Student: What is the target?

Tutor: The PrpR N-terminal domain-containing protein from a Sinobaca species, possibly just one domain of it. The site is mostly helical, with hydrophobic and charged side chains.

Student: The target sequence is: MIVKIGILAPYRGLEHVVLDQAAQIDGIEIEVSVTREVDALRQAALLEERGVDVLVSRGLTAETIKGSVSVPLIEIEVSGFDILRTLLLVKGTKEQARVIGFPSVCSGVSEVSKLLAFSIPYTQVNTTAETERAVQAAWEAGTSLIIGDAVTMSFAEKFGLKGIMITSGKESVAQAIQQARQIGHVLLKKNRKRRPINR

The starting nanobody, numbered sequentially, is: EVQLVESGGGLVQPGGSLRLSCAASGGTSSLYIVGWFRQAPGKEREFVAAIAWSSGETAYADSVKGRFTISADNSKNTAYLQMNSLKPEDTAVYYCAKFGGSFSVDWGQGTLVTVSS

Backbone model:
């Protein structure tokens, strides 16, 4: 039984990782849309119309579509290793940096920065509006480097700030696809409608 | 709580090699990290190397790149640090740590590495 997984990728680099990891997993068929937040609802609806069993997305894109889709939504997490990799890069710079992200990202930053014996300020955000205000406040305070997700990077670019995006690596992506396959498999066994043959 | 047991420390001449082991109870396929840290006398603990348990992705401090290699054996629930081309400045107590999954940290007891002629 083949699980059809629709993936909304908020940046193109994530599409590459998704395709590479999916190629190593049996029993799935994937469709990836590289989707900005403003298009997320429309693209999610299109993927559902095409008969995907499960949706996968990340960060604010996932939050945007969460209440409007009828299939399960799996989030690609930001792992502790993704945070470690990012903070090792930041520690090597002399930039006045700030992390702007969801509470789980900020908690990971706090833990990992202590392990790396350096301090980096962070601002927790839950919405696009909060993210814009946080980036603007960082710009006003003289921050030179913003660290965060794709939405954060878009606002950093608007203010002319340097940015490092916290990307999801192979581990986080593979785990999300495996979870999507598992959930989709269970739902297909519960007599979910068979997918269209040609899409 | 996870228990970590380190082994493999000892005295070695400059240019020599050692392999440290970190055996962990409660290994899993979840997203977590095993890392090595070290603390020389009178200095702060510093990061040495880390491996993402499920993916095998690795990261190294600049001071050890090319000389140290971290690896994992999932069947033995053990991480290894192969230390080659050892220098006197590598002398430290080496600690194994598990972190990243729940953002709590489990530490081993430490194993002493002395590099001296």
């Amino acid at each position: 039984m083949i699980v059809k997984i629709g993936i909304l990728a908020p940046y193109r680099g994530l599409e590459h990782v998704v395709l590479d990891q999916a190629a190593q997993i049996d029993g799935i068929e994937i469709e990836v849309s590289v989707t900005r937040e403003v298009d997320a609802l429309r693209q999610a609806a299109l993927l559902e119309e095409r008969g995907v069993d499960v949706l996968v997305s990340r960060g604010l894109t996932a939050e945007t579509i969460k209440g409007s889709v009828s299939v399960p939504l799996i989030e690609i997490e930001v792992s502790g290793f993704d945070i470690l990799r990012t903070l090792l890069l930041v520690k090597g710079t002399k930039e006045q940096a700030r992390v702007i992200g969801f509470p789980s990202v900020c908690s990971g930053v706090s833990e990992v920065s202590k392990l790396l014996a350096f301090s980096i300020p962070y601002t927790q955000v839950n919405t696009t509006a909060e993210t814009e205000r946080a980036v603007q406040a960082a710009w006003e305070a003289g921050t030179s480097l913003i660290i965060g997700d794709a939405v954060t990077m878009s606002f950093a670019e608007k203010f002319g700030l340097k940015g490092i995006m916290i990307t999801s690596g192979k581990e986080s992506v593979a785990q999300a696809i495996q979870q999507a396959r598992q959930i989709g498999h269970v739902l297909l066994k519960k007599n979910r409608k068979r997918r269209p043959i040609n899409r | 709580e996870v228990q970590l047991v380190e082994s493999g420390g000892g005295l070695v001449q400059p240019g020599g090699s050692l392999r440290l082991s970190c055996a962990a109870s409660g290994g899993t396929s979840s997203l977590y990290i095993v890392g090595w840290f070290r603390q020389a006398p009178g200095k702060e603990r510093e990061f040495v190397a880390a491996i993402a348990w499920s993916s095998g992705e690795t990261a190294y401090a600049d001071s050890v790149k090319g000389r140290f290699t971290i690896s994992a054996d999932n069947s033995k629930n053990t991480a290894y640090l192969q230390m080659n081309s050892l220098k006197p400045e590598d002398t430290a107590v080496y600690y194994c740590a598990k972190f990243g999954g729940s953002f709590s940290v489990d530490w081993g007891q430490g194993t002493l590495v002395t590099v001296s002629s």

Where do they meet?

Tutor: The binder's CDR1 and CDR2 lie around the target's Phe81 and Glu171, while CDR3 and the framework share its Leu115. Structures and outcomes here are model predictions, so experiments might disagree. Each variant is compared with the parent, the best design so far.

Student: Leu31 in CDR1 rests against target Glu171 and Gln175, and Ala52 in CDR2 against Phe81. Do L31P and A52I tighten or loosen binding?

Tutor: They loosen it greatly, by the prediction. No reliable pose emerges, so contacts cannot explain why.

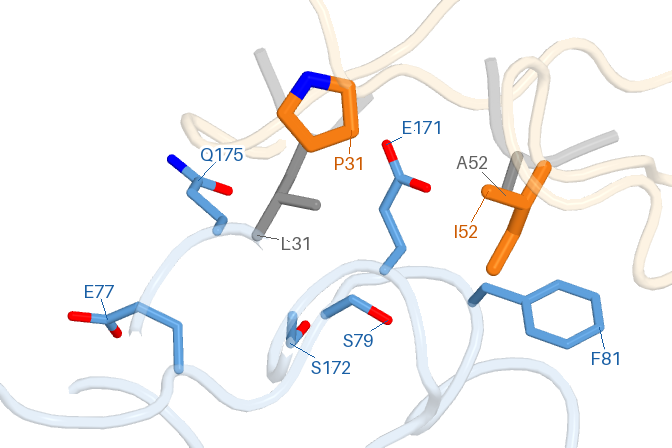
L31P and A52I near target Phe81, Glu171 and Gln175, with old side chains gray, new ones orange and target residues blue. Each close-up shows one of several predicted models, with close polar atoms joined by dashes; only those that persist from model to model count as bonds in the text.

Student: Ser55 meets target Glu171, and CDR3's Val105 meets Glu111 and Leu115. Evaluate S55I with V105Y: better, worse or equivalent?

Tutor: A much worse predicted binder, with no dependable placement. Either larger side chain might crowd the interface.

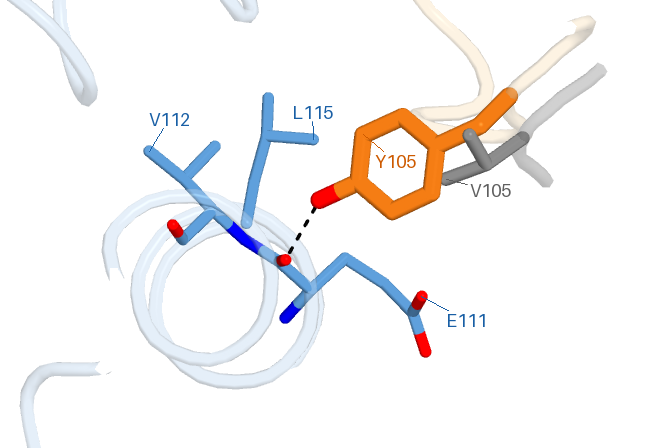
V105Y beside target Glu111, Val112 and Leu115.

Student: Ala52 contacts target Phe81, Ala59 grazes Phe81 and Leu88, Ser102 has no steady partner, and Phe103 meets Ile83 and Gly108. With A52E, A59L, S102F and F103H, is binding tighter?

Tutor: Yes, it is predicted tighter, and this becomes the parent. Leu59 spans target Phe81, Leu84, Arg85 and Leu88, while Phe102 covers target Ser79, Ile83, Ser104 and Gly108. Binder Glu52 stays on Phe81, and His103 brushes Glu111. Added hydrophobic burial probably helps, though no substitution is isolated.

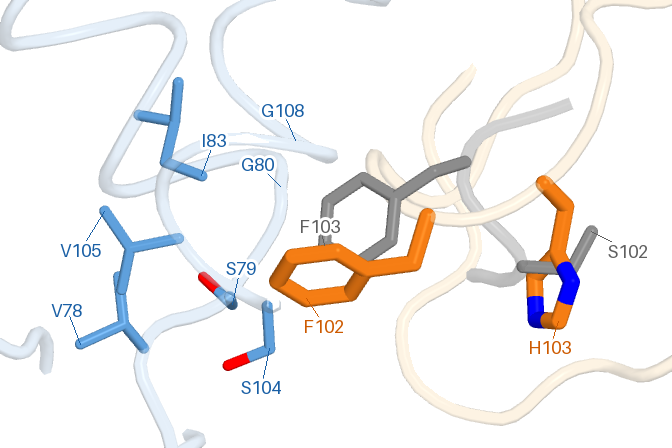
S102F and F103H near target Ser79, Ile83 and Gly108, with the old binder laid onto the new pose.

Student: Leu59 and Phe102 hold those patches, while Gly100 and Gly101 skim target Gly80. How do L59Y, G100S, G101A and F102L alter recognition?

Tutor: Predicted recognition worsens sharply, leaving no trustworthy pose. Disturbing both patches and the flexible glycines may be too much.

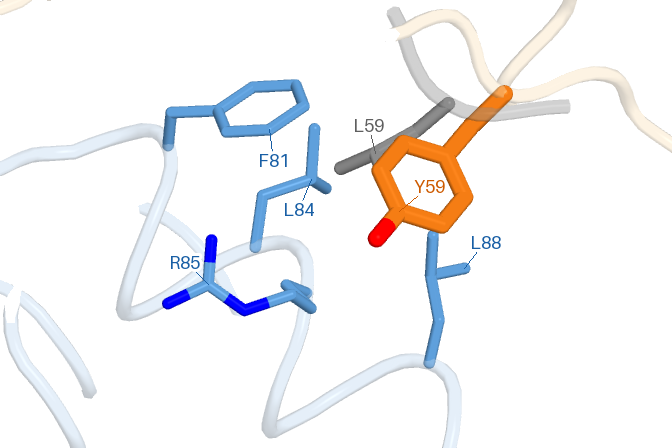
L59Y beside target Phe81, Leu84, Arg85 and Leu88.

Student: Ala50 lightly touches target Phe81 and Leu84, and Ser55 grazes Glu171. Is A50L with S55Y an improvement?

Tutor: No, a large predicted step backward, without a credible pose. Light contact need not mean spare room.

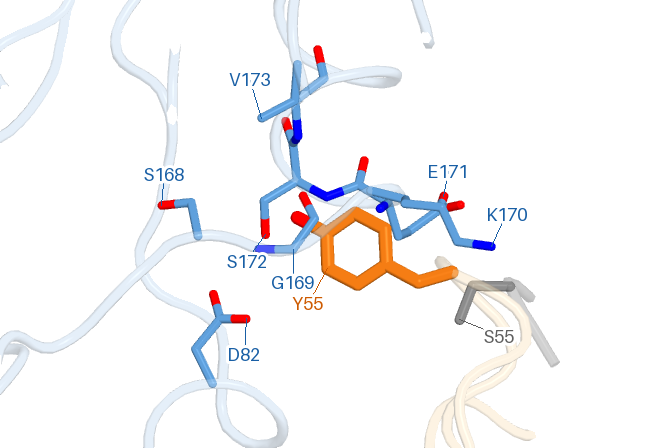
S55Y near target Lys170 and Glu171, with the variant laid onto the parent's pose.

Student: Gly101 skims target Gly80, Gly108, Glu111 and Val112, and the binder's Val105 lies on Leu115. Do G101I and V105N tighten or loosen binding?

Tutor: The prediction is looser. Ile101 presses on target Gly80 and Gly108, and Asn105 keeps Leu115, but binder Phe102 loses Ser79, Ile83 and Gly108. Isoleucine may displace its aromatic neighbor.

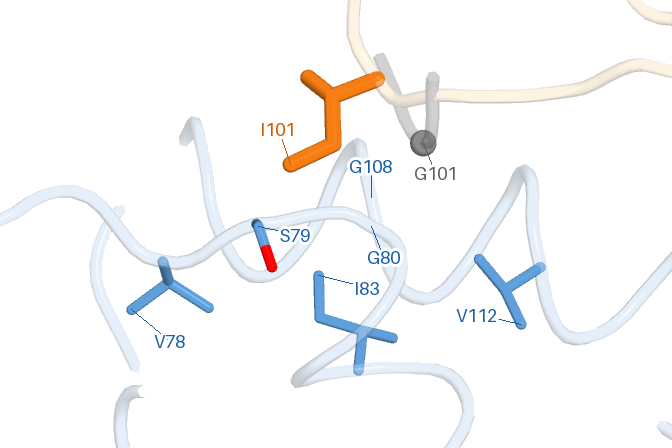
G101I near target Gly80, Ile83 and Gly108.

Student: Leu31 now grazes target Ser79 and Gln175, and the binder's Ser104 lacks a steady contact. Evaluate L31K with S104I.

Tutor: A better predicted binder, and the new parent. Ile104 takes over target Leu115 from binder Val105, while Lys31 only brushes Glu171 and Gln175. Binder Phe47 gains Leu84, and Ser55 gains Lys170. Pairing isoleucine with leucine plausibly contributes.

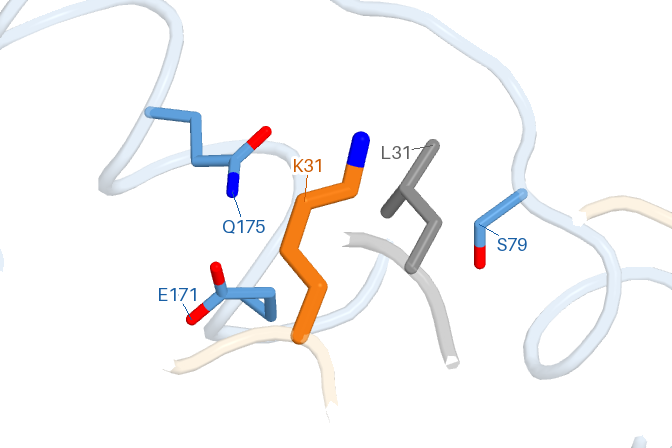
L31K near target Ser79, Glu171 and Gln175.

Student: Lys31 grazes target Glu171, Ile51 grazes Phe81, Glu52 contacts both, and Leu59 covers its patch. Do K31H, I51V, E52M and L59W bind more tightly?

Tutor: No, far less tightly in the prediction, with no settled pose. Tryptophan, like tyrosine, may be too bulky at 59.

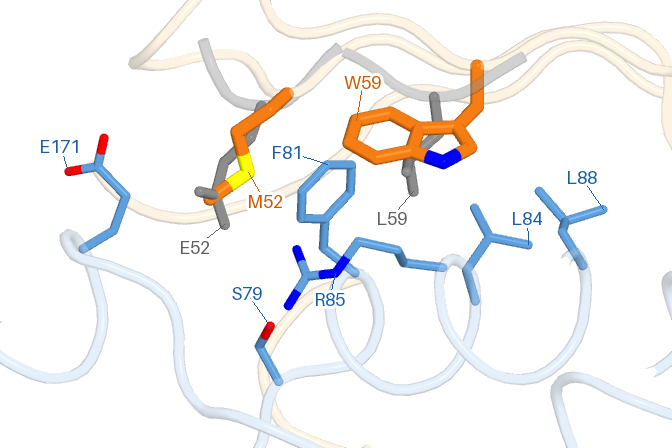
L59W and E52M near target Phe81, Leu88 and Glu171.

Student: Ile33 and Glu52 both touch target Phe81, and Glu52 also Glu171. How do I33V and E52Y alter recognition?

Tutor: Modelled recognition worsens. Both keep their partners and Tyr52 adds target Ser79, but binder Phe102 loses Ser79 and Gly80. The rings may compete for space.

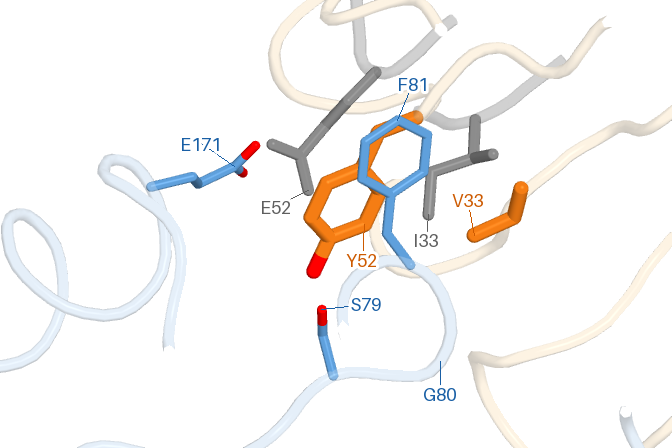
E52Y and I33V near target Ser79, Phe81 and Glu171.

Student: Lys31 skims target Glu171, Glu57 salt-bridges Arg85, Thr58 grazes Phe81, and Ile104 meets Leu115. Do K31Q, E57D, T58I and I104F improve on the parent?

Tutor: No, a predicted step backward. Gln31 and Phe104 gain contact and Ile58 changes little, but Asp57 bridges to target Lys170 instead. Aspartate may be too short for Arg85.

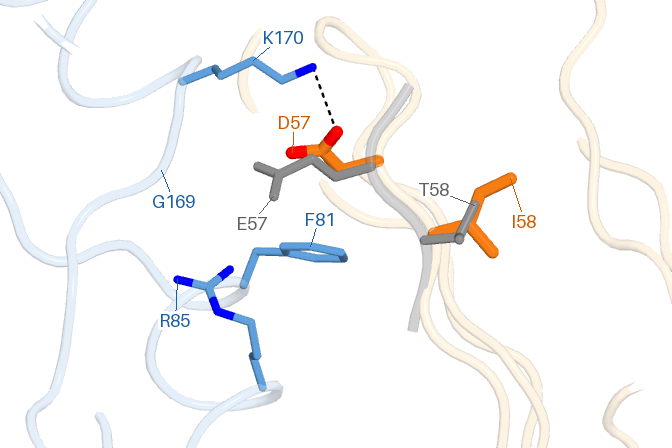
E57D and T58I near target Phe81, Arg85 and Lys170.

Student: Ile33 and Glu52 lean on target Phe81, Ala50 grazes it, and Lys31 grazes Glu171. With K31F, I33L, A50M and E52D, is binding tightened or loosened?

Tutor: Greatly loosened, as modelled. Met50 settles against target Phe81 and Leu84, but Phe31 finds no steady partner, and binder Asp52 and Ser54 no longer hold Glu171. Losing that edge may outweigh the added packing.

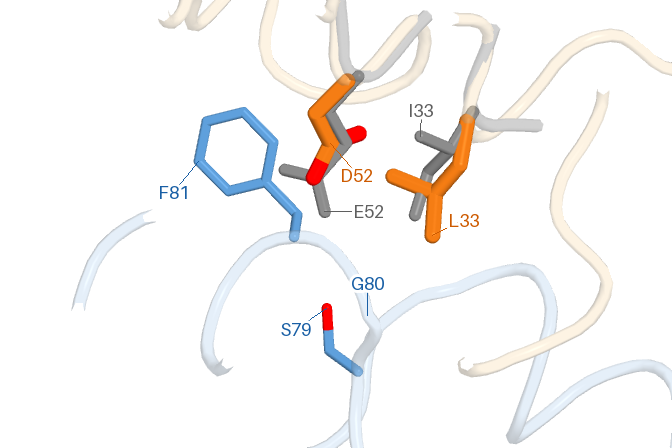
E52D and I33L near target Ser79, Gly80 and Phe81, with the old binder laid onto the new pose.

Student: Ile33 touches target Phe81, and Phe99 touches Leu84 and Leu115. Evaluate I33V with F99L.

Tutor: About equivalent by prediction, so the parent stays. Val33 keeps target Phe81, while Leu99 makes only glancing contacts. Slightly smaller hydrophobic residues seem tolerable here.

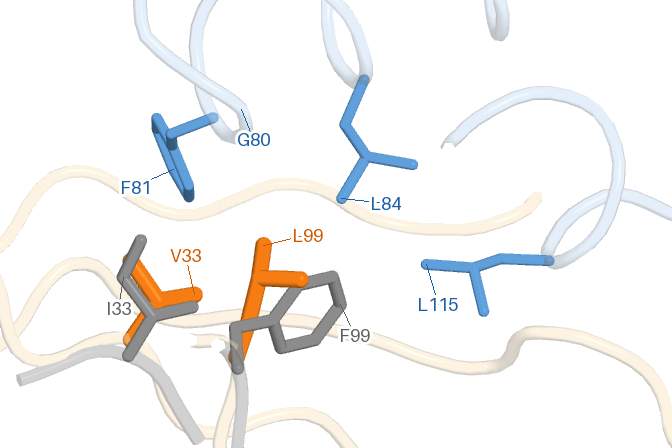
F99L and I33V near target Phe81, Leu84 and Leu115.

Student: Lys31 brushes target Glu171, Leu59 covers its patch, Gly100 has no steady partner, and His103 hydrogen-bonds to Glu111. Do K31S, L59A, G100S and H103F bind more tightly?

Tutor: No, predicted binding is weaker. Ser31 gains a hydrogen bond to target Glu171, but Ala59 retains only Phe81, and Phe103 cannot hydrogen-bond to Glu111. Those losses probably dominate.

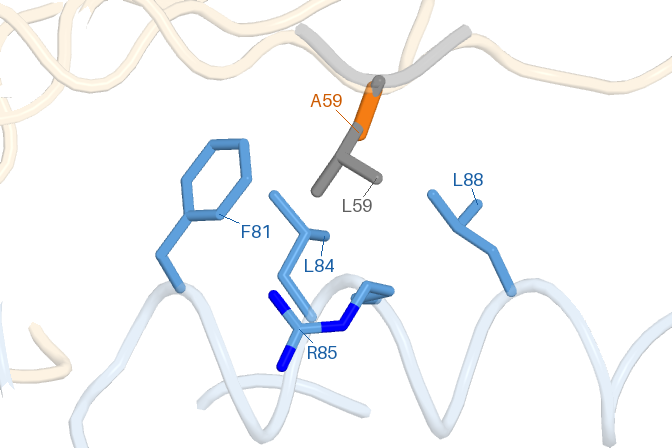
L59A beside target Phe81, Leu84, Arg85 and Leu88.

Student: Leu59 spans target Phe81, Leu84, Arg85 and Leu88, and Gly101 skims Gly80. How do L59A and G101P alter recognition?

Tutor: Computed recognition worsens greatly. Ala59 merely brushes target Phe81 and Leu88, and Pro101 still skims Gly80. Alanine likely leaves the patch underfilled, and proline may strain CDR3.

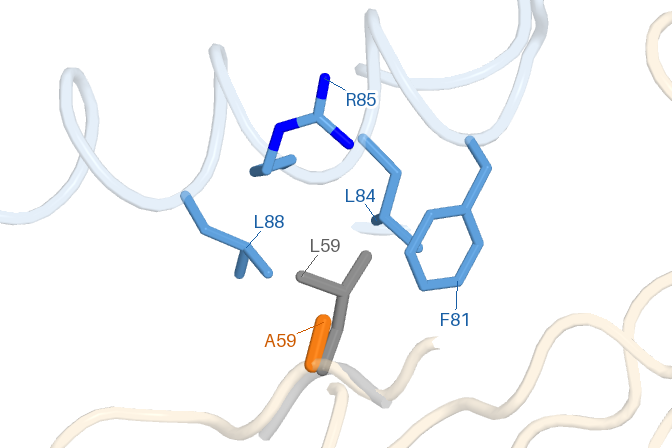
L59A near target Phe81 and Leu88.

Student: Ile33 and Glu52 contact target Phe81, while Phe99 and Ile104 share Leu115. Are I33L, E52I, F99M and I104F an improvement?

Tutor: No, a large predicted setback. Met99 leaves target Leu84 and Leu115 for Gly80, and binder Glu57 loses its bridge to Arg85. The other substitutions keep their partners, so indirect shifts may be responsible.

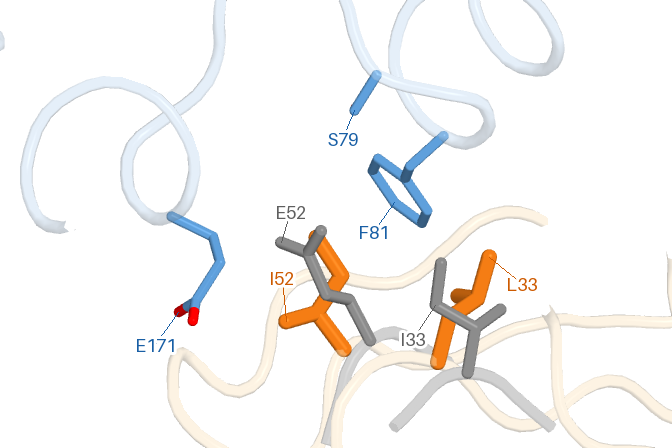
E52I and I33L near target Ser79, Phe81 and Glu171.

Student: Ile33 rests on target Phe81, and Ser55 on Lys170. Do I33A and S55R tighten or loosen binding?

Tutor: They loosen it, according to the prediction. Ala33 still touches target Phe81, and Arg55 meets Lys170 and Glu171. Alanine may bury too little, or arginine may be repelled by the lysine.

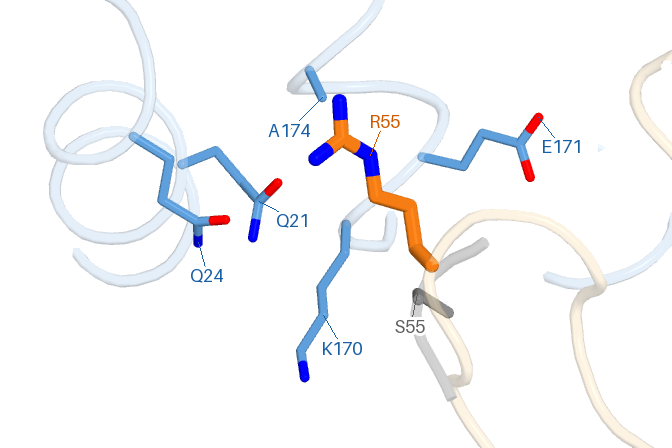
S55R near target Lys170 and Glu171.

Student: Ile51 grazes target Phe81, while Glu57 lies against it and bridges to Arg85. Evaluate I51S with E57D.

Tutor: A worse predicted binder. Asp57 again trades target Arg85 for Lys170, suggesting that length matters. Ser51 still grazes Phe81, but might support CDR2 less well.

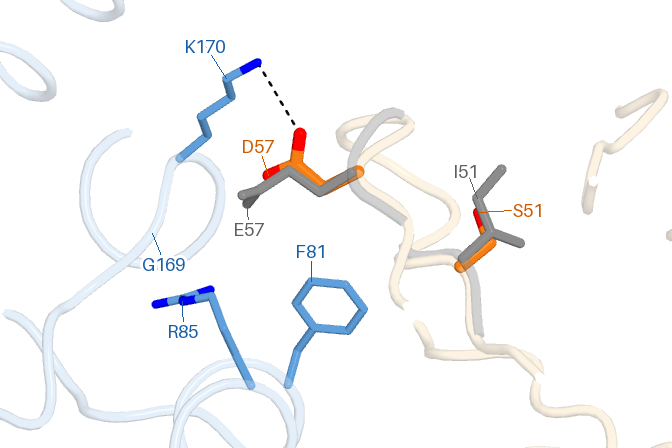
E57D and I51S near target Phe81, Arg85 and Lys170.

Student: Ser54 hydrogen-bonds to target Glu171, and the binder's Val105 has no steady contact. Do S54R and V105T bind more tightly?

Tutor: Yes, more tightly as predicted, and both are kept. Arg54 lies against target Glu171, binder Glu57 gains Lys170, and Thr105 has no steady partner. Opposite charges may help, though Arg54 shows no salt bridge, and threonine may suit an exposed position.

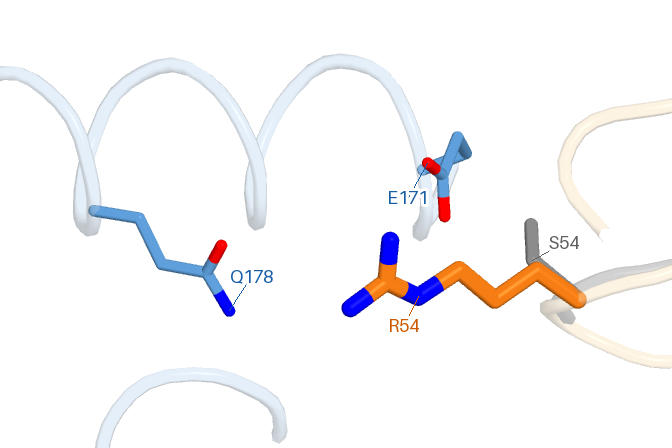
S54R near target Glu171 and Gln178.

Student: Which design is best overall?

Tutor: That one, predicted to be far better than the start, with a confidently modelled interface. It carries L31K, A52E, S54R, A59L, S102F, F103H, S104I and V105T.

Its sequence is: EVQLVESGGGLVQPGGSLRLSCAASGGTSSKYIVGWFRQAPGKEREFVAAIEWRSGETLYADSVKGRFTISADNSKNTAYLQMNSLKPEDTAVYYCAKFGGFHITDWGQGTLVTVSS

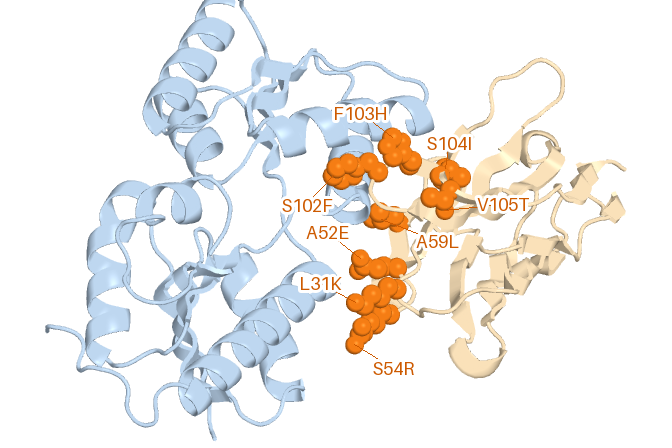
The final complex, target pale blue and binder pale orange, with side chains that differ from the start as orange spheres.

Student: What does this target want from a binder?

Tutor: The predictions favor hydrophobic cover in three places. Binder Leu59, with Ile33 and Phe47 alongside, covers the target's Phe81, Leu84 and Leu88. An aromatic ring at binder position 102 lies over target Ile83 and Gly108. Binder Phe37, Phe99 and Ile104 surround target Leu115.

Around these, they favor a long acid at binder position 57 for target Arg85, a hydrogen-bonding histidine at 103 for Glu111, and Glu52 and Arg54 beside Glu171.

They disfavor alanine or large aromatics at binder position 59, aspartate at 57, bulk at 50 or 55, and replacing Gly100 or Gly101. These substitutions always came with others, so each preference remains an inference.